The target is a bacterial cupin domain-containing protein.

Target sequence: METNPTERKSNNSTPLRPEGERDLDAPMVTMDLFSLKTQIKEEESYKNSDRNAITIFKSEGMRIVLVALHEGAEMKTHKAPGMISVQVLEGHISFKTDQKTADRTTGQMLVLHAGIPHSVIAKTESVFLLTLSLKTESN

Starting nanobody, numbered sequentially along the chain: QVQLVESGGGLVQPGRSLRLSCAASGYNFADSEMAWYRQAPGKQRELVASIDIYGATEYADSVKGRFTISRDNGKNTVYLQMNSLKPEDTAVYYCNVDGKKYWGQGTQVTVSS

Predicted starting complex, target first:
């Protein structure tokens, strides 16, 4: 079995991440999504772009990301490497696959299996929580 | 075929800034996690920063607060803004796609007085 050579263990404060140190893969990771929703919109990357994203948790088997999109911003068609859930914390997104379009607003969510091409457009300024479930290889 | 071309390296004094660029082609850039690695003489190549398909970033402890990775999917380009450079940042910097299969030729960054 090959070991993962990744050296990253934390997502410490940067000019674009002014909050204190965070350990993304400790035995228990806690986050305040209310505070992070405010922070993600205040960062310069959000002011200088159509979006921003913050990694909340990252391990071999799971990744959790908070995403903010300005109104009209589009995440063009792409595929995720694992099963995802998308939970809307604020706003209105249109989530599109070849088979279906799902409009989701605050408190609504969806789940999509891995490898299905999809796109996202923010019909209003939106914040959503994305959870990736990743298969870990073992033999 | 995948091509990665790094640029923006050079010789700078400590405390100064550089911005590296990596132009990518030959694959669907939007589907790929991008990263910067560096290799100093006599050392192994180490991860500096990564950015996933959602724009979420991660940094090595040694560069936190000083370096910023970003991407422009419209230009198929990933950037590394390096501020407050130190002599220990001296290395060849490489961009990378989806782990480690495809590498550019690298760009030299030298920080010295």
């Amino acid at each position: 079995m090959e070991t993962n050579p990744t050296e990253r263990k934390s997502n410490n404060s940067t000019p674009l991440r002014p909050e204190g140190e965070r350990d993304l893969d400790a035995p228990m990771v806690t986050m305040d999504l209310f505070s992070l929703k405010t922070q993600i919109k205040e960062e310069e990357s959000y002011k200088n772009s159509d979006r921003n994203a913050i990694t909340i948790f990252k391990s071999e088997g799971m990744r959790i990301v908070l995403v903010a999109l300005h109104e009209g911003a589009e995440m063009k068609t792409h595929k995720a490497p694992g099963m995802i859930s998308v939970q809307v914390l604020e706003g209105h997104i249109s989530f599109k696959t070849d088979q279906k379009t799902a409009d989701r607003t605050t408190g609504q969510m969806l789940v999509l299996h891995a490898g299905i091409p999809h796109s996202v457009i923010a019909k209003t300024e939106s914040v959503f929580l994305l959870t990736l479930s990743l298969k870990t290889e073992s033999n | 075929q995948v091509q990665l071309v790094e640029s923006g390296g050079g010789l700078v004094q400590p405390g100064r800034s550089l911005r590296l660029s990596c132009a990518a082609s030959g694959y669907n850039f939007a589907d790929s996690e991008m990263a910067w690695y560096r290799q100093a003489p006599g050392k192994q190549r180490e991860l500096v920063a990564s950015i996933d398909i959602y724009g979420a970033t991660e940094y090595a402890d040694s560069v936190k607060g000083r370096f910023t990775i970003s991407r422009d999917n419209g230009k198929n380009t990933v950037y590394l803004q390096m501020n407050s450079l130190k002599p220990e940042d001296t290395a060849v910097y490489y961009c990378n796609v989806d782990g480690k299969k495809y590498w550019g030729q690298g760009t030299q960054v030298t920080v010295s007085s």

All structures and binding changes described here are computed predictions, not laboratory measurements.

## Variant 1

Four binder substitutions come together: aspartate 31 to tyrosine, isoleucine 53 to lysine, glutamate 58 to isoleucine and tyrosine 59 to asparagine. In CDR1, Asp31 hydrogen-bonds to the backbone of target Lys79. In CDR2, Ile53 rests against target His78, Glu58 forms a salt bridge with target Lys58, and Tyr59 has no regular partner.

The variant ranks lower than the starting design, which remains the incumbent, the best so far. Its placement is uncertain, but removing two acids and adding a lysine probably suits this basic site poorly.

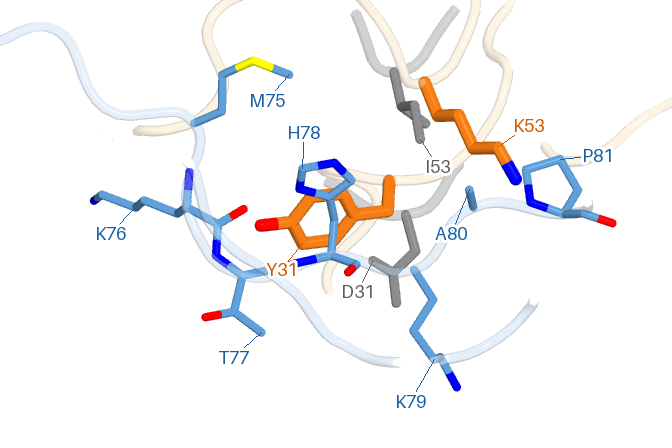
Aspartate 31 to tyrosine and isoleucine 53 to lysine are overlaid on the earlier pose, with old side chains gray, new ones orange and target residues, including His78 and Lys79, blue. Dashes in these pictures mark polar contacts in a single prediction; the text counts only contacts that most of the models share.

## Variant 2

In CDR2, isoleucine 53 goes to arginine and tyrosine 59 to serine. Only Ile53 has a steady contact, with target His78.

The pair is predicted to be harmful, and no reliable binding geometry emerges. A long, charged side chain may be a poor replacement for compact hydrophobic packing at 53.

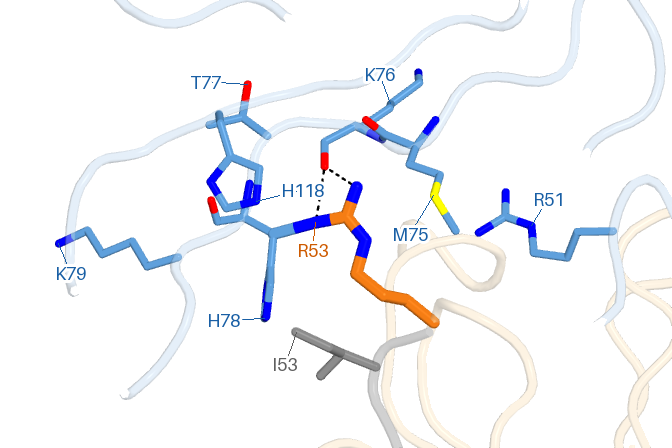
Isoleucine 53 to arginine is shown with target Arg51, Met75 and His78.

## Variant 3

The substitutions are serine 50 to tyrosine and threonine 57 to asparagine, both in CDR2. Ser50 makes no lasting contact, while Thr57 brushes target Asn11, Arg17 and Thr55.

Predicted affinity is lower, and the complex is poorly defined. The sparse original contacts do not explain the loss.

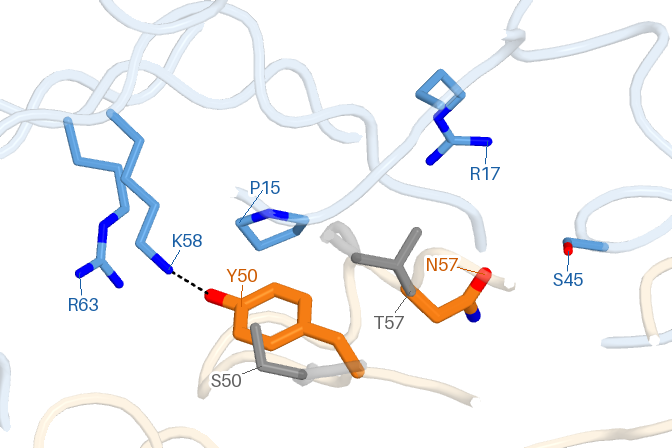
Serine 50 to tyrosine and threonine 57 to asparagine appear with target Arg17, Lys58 and Arg63.

## Variant 4

This variant changes threonine 57 to proline and tyrosine 59 to aspartate. Thr57 lies at the fringe of target Asn11, Arg17 and Thr55, and Tyr59 has no consistent contact.

It ranks higher and becomes the incumbent. The binder shifts, with Pro57 grazing target Asn11, Arg17 and Ala53, and Asp59 just reaching target Thr14. Proline may stiffen CDR2, or the acid may complement the basic surface; their contributions cannot be separated.

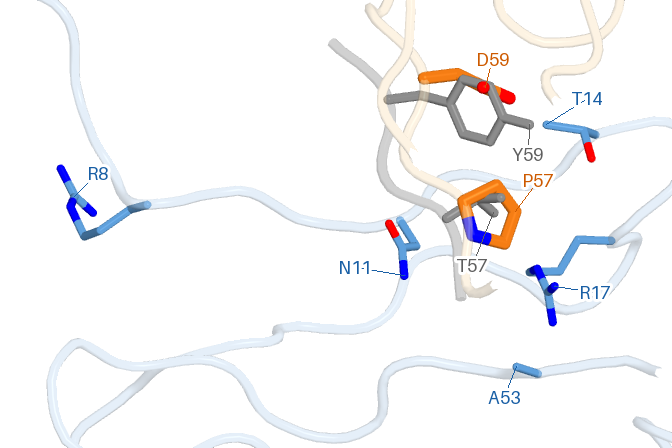
Threonine 57 to proline and tyrosine 59 to aspartate are shown with target Asn11, Thr14, Arg17 and Ala53.

## Variant 5

Alanine 30 goes to glycine, proline 57 to aspartate, aspartate 59 to tyrosine and glycine 99 to aspartate. The old contacts are faint: Ala30 with target Thr77 and His78, Pro57 with target Asn11, Arg17 and Ala53, and Asp59 with target Thr14. Gly99, in CDR3, has none that persist.

The result ranks far lower and cannot be placed reliably. Undoing both recent substitutions is a plausible cause, perhaps compounded by a more flexible CDR1.

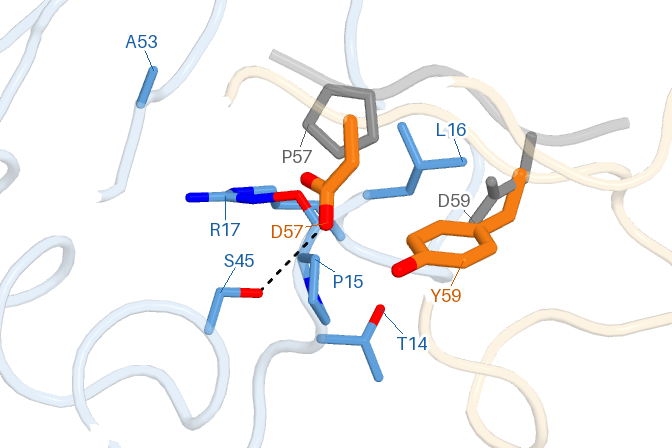
Proline 57 to aspartate and aspartate 59 to tyrosine appear with target Thr14, Arg17 and Ala53.

## Variant 6

The changes are glutamate 33 to aspartate in CDR1 and glycine 55 to tyrosine in CDR2. Glu33 forms a salt bridge with target Arg63, and Gly55 skims target Ala53.

This design is predicted to bind better and takes over as incumbent. Asp33 keeps the bridge and Tyr55 lies against target Arg51, although binder Ala56 loses its packing with target Ile54. An aromatic ring offers arginine a broad face that glycine lacks, which may explain the gain, though the shorter acid could also contribute.

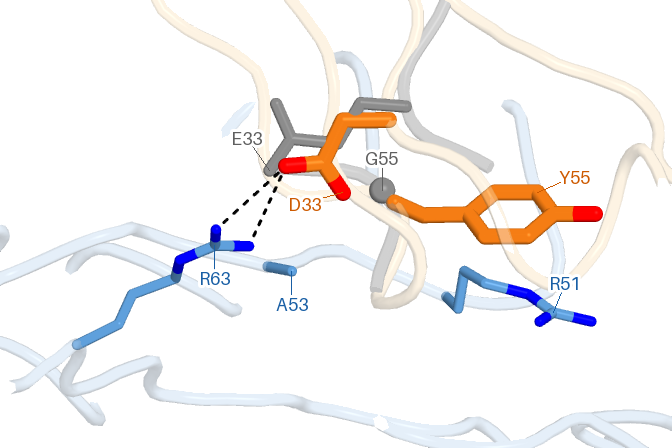
Glutamate 33 to aspartate and glycine 55 to tyrosine are shown with target Arg51, Ala53 and Arg63.

## Variant 7

Here aspartate 31 goes to serine, aspartate 52 to serine, tyrosine 55 to glycine and aspartate 59 to tyrosine. In the incumbent, Asp31 engages target Lys79 through packing, a salt bridge and a backbone hydrogen bond. Asp52 pairs with target Arg63, Tyr55 leans on target Arg51, and Asp59 grazes target Thr14.

Predicted affinity is much lower, with no dependable structure. Stripping three acids and a ring probably sacrifices both charge complementarity and packing.

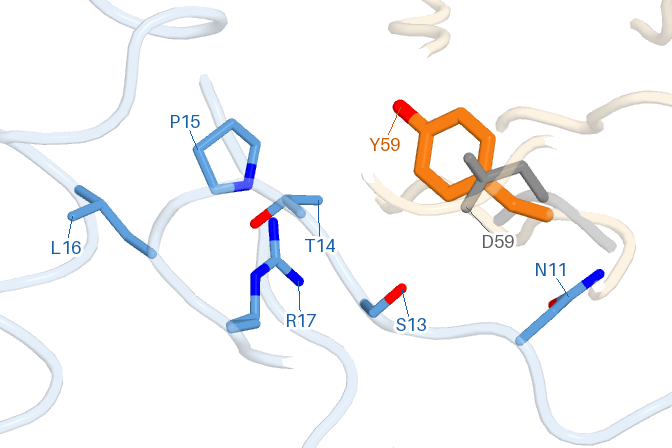
Aspartate 59 to tyrosine appears with target Thr14, Pro15 and Arg17.

## Variant 8

Two CDR2 residues change, tyrosine 55 to lysine and glutamate 58 to tyrosine. Tyr55 sits against target Arg51, and Glu58 bridges to target Lys58.

The combination is predicted to be very harmful. The new contacts are uncertain, but Lys55 may repel the target arginine, and Tyr58 cannot supply the lost negative charge.

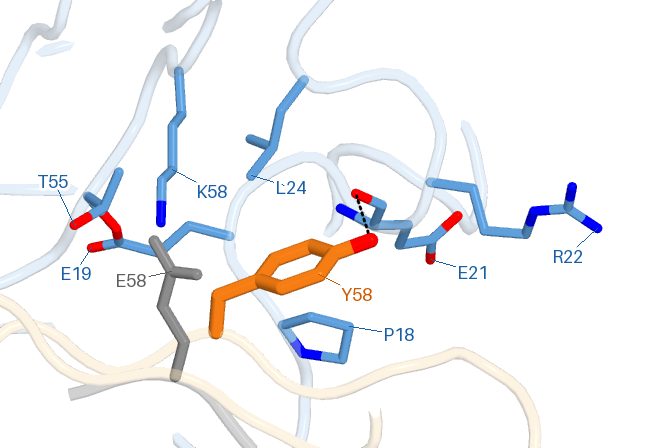
Glutamate 58 to tyrosine is shown with target Arg22, Thr55 and Lys58.

## Variant 9

In CDR1, asparagine 28 goes to aspartate and aspartate 31 to serine. Both face target Lys79: Asn28 only brushes it, while Asp31 packs against it, pairs with its charge and hydrogen-bonds to its backbone.

The variant ranks better, so both substitutions are carried forward. Ser31 retains the hydrogen bond and packing, and Asp28 stays in light contact with the lysine. The salt bridge appears dispensable here, possibly because Asp28 keeps a negative charge nearby.

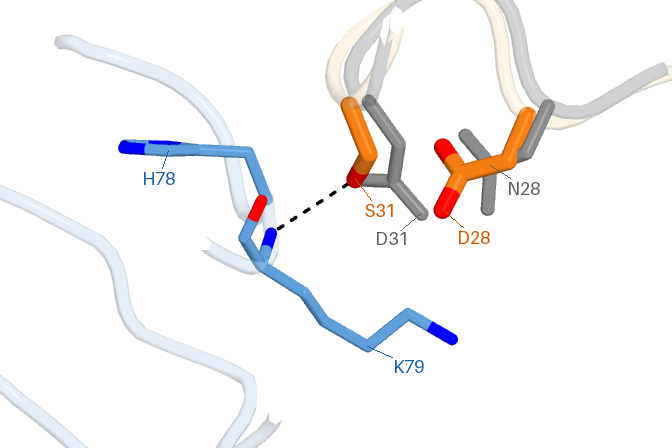
Asparagine 28 to aspartate and aspartate 31 to serine appear with target His78 and Lys79.

## Variant 10

The substitutions are alanine 30 to glutamine and serine 31 to tyrosine. Ala30 lightly meets target Thr77 and His78, while Ser31 nestles against target Lys79 and bonds to its backbone.

This design is predicted to bind far worse, and its position is unresolved. Larger side chains may prevent CDR1 from approaching the target loop closely enough to hydrogen-bond.

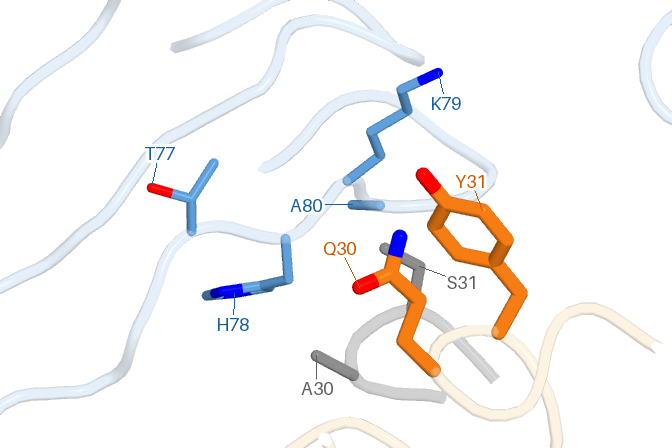
Alanine 30 to glutamine and serine 31 to tyrosine are shown with target Thr77 through Ala80.

## Variant 11

Adjacent CDR2 residues change, tyrosine 54 to leucine and tyrosine 55 to isoleucine. Tyr54 covers target Val65 and Leu130, both on strands, and Tyr55 contacts target Arg51.

The variant ranks far worse and yields no trustworthy complex. Hydrophobicity alone seems insufficient: branched aliphatic side chains lack the reach, flat face and hydroxyl that one or both positions may need.

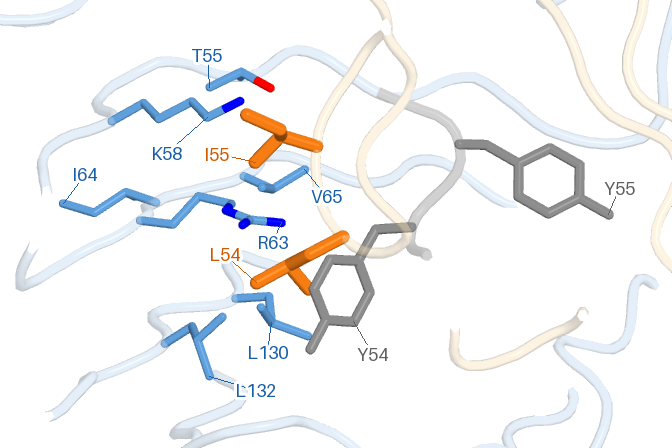
Tyrosine 54 to leucine and tyrosine 55 to isoleucine are overlaid on the earlier pose with target Arg63, Val65 and Leu130.

## Variant 12

Aspartate 28 goes to asparagine, aspartate 52 to isoleucine, tyrosine 55 to valine and alanine 56 to serine. Asp28 grazes target Lys79 and Asp52 bridges to target Arg63, while Tyr55 and Ala56 rest against target Arg51 and Ala53, respectively.

Together they are predicted to be strongly harmful. With the geometry uncertain, the missing acid at 52 and ring at 55 are the likeliest causes.

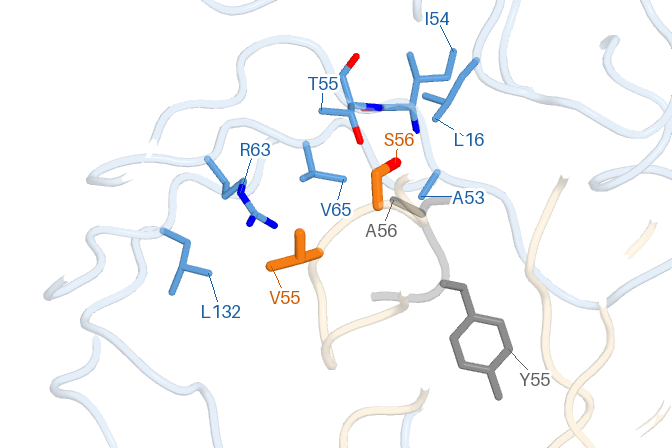
Tyrosine 55 to valine and alanine 56 to serine appear with target Ala53, Ile54 and Thr55.

## Variant 13

CDR2 takes four substitutions: isoleucine 53 to phenylalanine, tyrosine 54 to tryptophan, tyrosine 55 to arginine and aspartate 59 to glycine. Ile53 now contacts target Ala80, Tyr54 target Val65 and Leu130, and Tyr55 target Arg51. Asp59 has no steady partner.

Predicted affinity is far lower, and no clear binding mode appears. The larger rings may crowd the interface, while Arg55 would face another arginine.

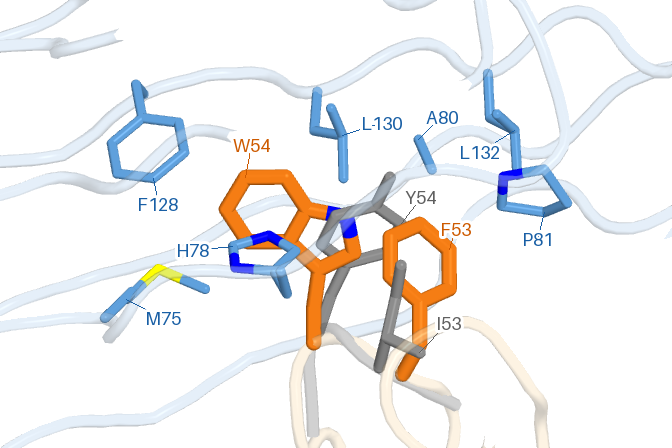
Isoleucine 53 to phenylalanine and tyrosine 54 to tryptophan are shown with target Met75, Ala80 and Leu130.

## Variant 14

This variant changes serine 31 to lysine and tyrosine 55 to arginine. Ser31 hydrogen-bonds to the backbone of target Lys79, and Tyr55 lies along target Arg51.

It ranks much lower, without a credible placement. Each substitution brings a positive charge toward a positive target residue, so repulsion is a reasonable inference.

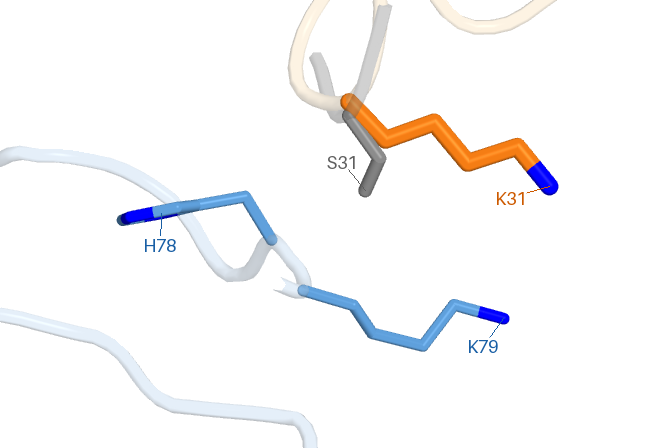
Serine 31 to lysine is overlaid on the earlier pose with target His78 and Lys79.

## Variant 15

Isoleucine 53 goes to leucine, aspartate 59 to histidine, aspartate 98 to valine and glycine 99 to aspartate. Ile53 sits against target Ala80; Asp59 and the two CDR3 residues have no lasting contacts.

The set is predicted to be helpful and gives a new incumbent. Leu53 lightly touches target Arg63 and His78 through Pro81, His59 brushes target Pro15, and Val98 and Asp99 find no steady partner. Leucine may fit the target loop more comfortably, but these faint contacts do not explain the gain.

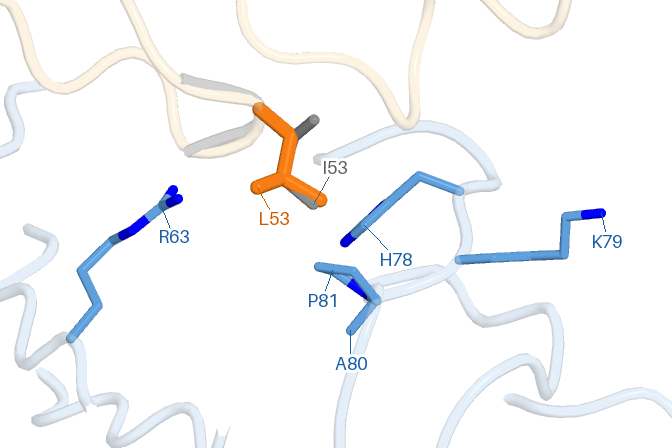
Isoleucine 53 to leucine appears with target Arg63 and His78 through Pro81.

## Variant 16

The substitutions are serine 31 to threonine, aspartate 52 to glutamate, tyrosine 54 to lysine and alanine 56 to proline. Ser31 bonds to target Lys79 and Asp52 pairs with target Arg63. Tyr54 covers target Val65, Met75 and Leu130, while Ala56 fits against target Ala53 and Ile54.

The design is predicted to bind much worse, and its contacts are unresolved. Lysine on a hydrophobic patch is an obvious suspect, although proline could also distort CDR2.

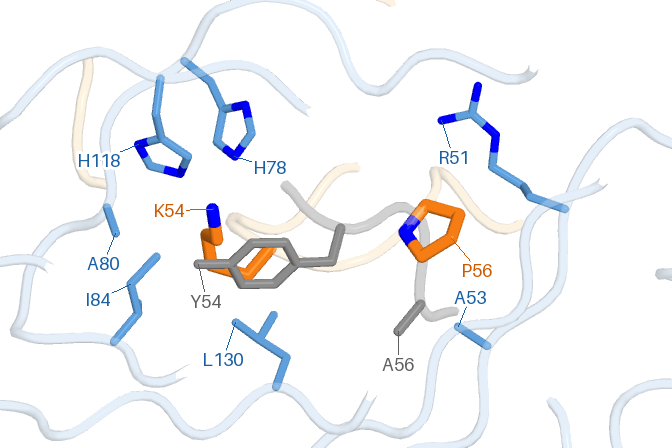
Tyrosine 54 to lysine and alanine 56 to proline are shown with target Ala53, Ile84 and Leu130.

## Variant 17

Alanine 30 goes to proline and aspartate 52 to serine. Ala30 skims target Thr77 and His78, and Asp52 forms a salt bridge with target Arg63.

This pair ranks far lower, with no settled orientation. Serine cannot replace the charge pairing, which probably matters, though proline may separately disturb CDR1.

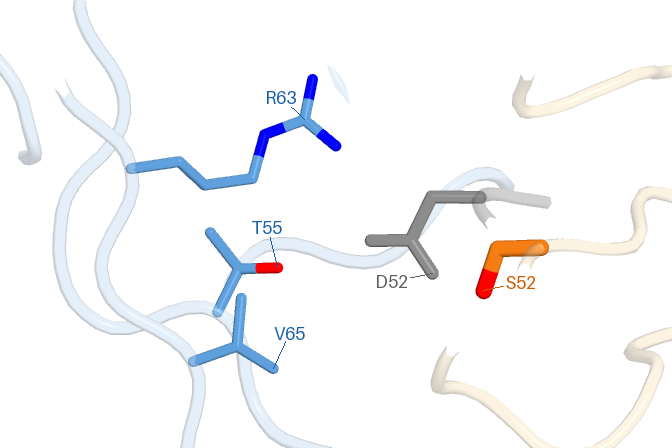
Aspartate 52 to serine appears with target Thr55, Arg63 and Val65.

## Variant 18

In CDR2, tyrosine 55 goes to histidine and proline 57 to threonine. Tyr55 rests on target Arg51, and Pro57 grazes target Pro15 and Ala53.

Predicted affinity is lower, so the incumbent stays. The binder shifts, with His55 still against target Arg51 and Thr57 just reaching target Asn11 and Asn12. The smaller ring may pack less effectively, or the loop may lose proline's restraint.

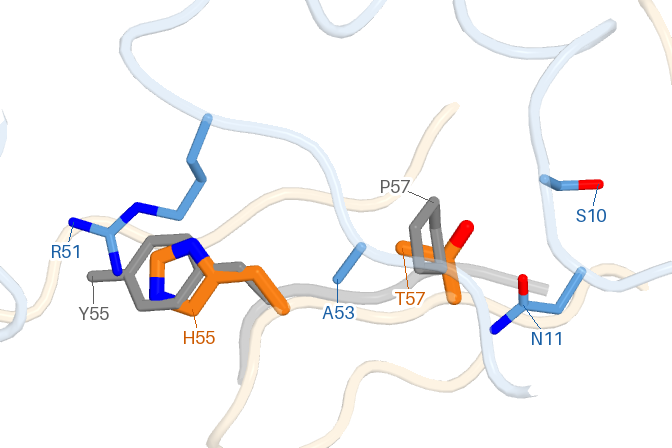
Tyrosine 55 to histidine and proline 57 to threonine are shown with target Asn11, Arg51 and Ala53.

## What the target wants

The best design is variant 15, which is predicted to bind far better than the start. It carries the new residues Asp28, Ser31, Asp33, Leu53, Tyr55, Pro57, His59, Val98 and Asp99.

Final sequence: QVQLVESGGGLVQPGRSLRLSCAASGYDFASSDMAWYRQAPGKQRELVASIDLYYAPEHADSVKGRFTISRDNGKNTVYLQMNSLKPEDTAVYYCNVVDKKYWGQGTQVTVSS

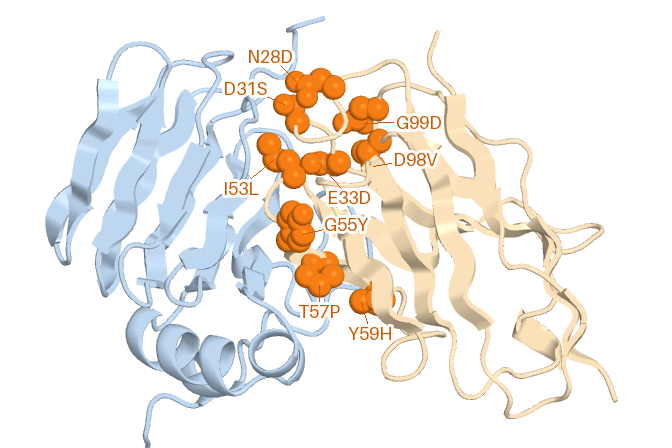
The final complex has the target in pale blue, the binder in pale orange and side chains that differ from the start as orange spheres.

The final interface is predicted with confidence and relies mainly on CDR1 and CDR2. The predictions favor acids facing the target's basic residues: binder Asp33 and Asp52 at target Arg63, and binder Glu58 at target Lys58. They also favor two binder tyrosines, Tyr54 on target Val65, Met75 and Leu130, and Tyr55 against target Arg51.

Small binder residues appear to suit the close approaches, with Ser31 hydrogen-bonding to the backbone of target Lys79 and Ala56 meeting target Ala53 and Ile54. An aliphatic residue at binder position 53 and proline at 57 accompany the better designs, and framework Lys64 adds packing against target Thr14.

The predictions disfavor positive charge at binder positions 31, 53, 54 and 55, bulk at 31, loss of the acids at 52 and 58, and replacement of either tyrosine. Every variant combines substitutions, so these preferences for individual positions remain inferences.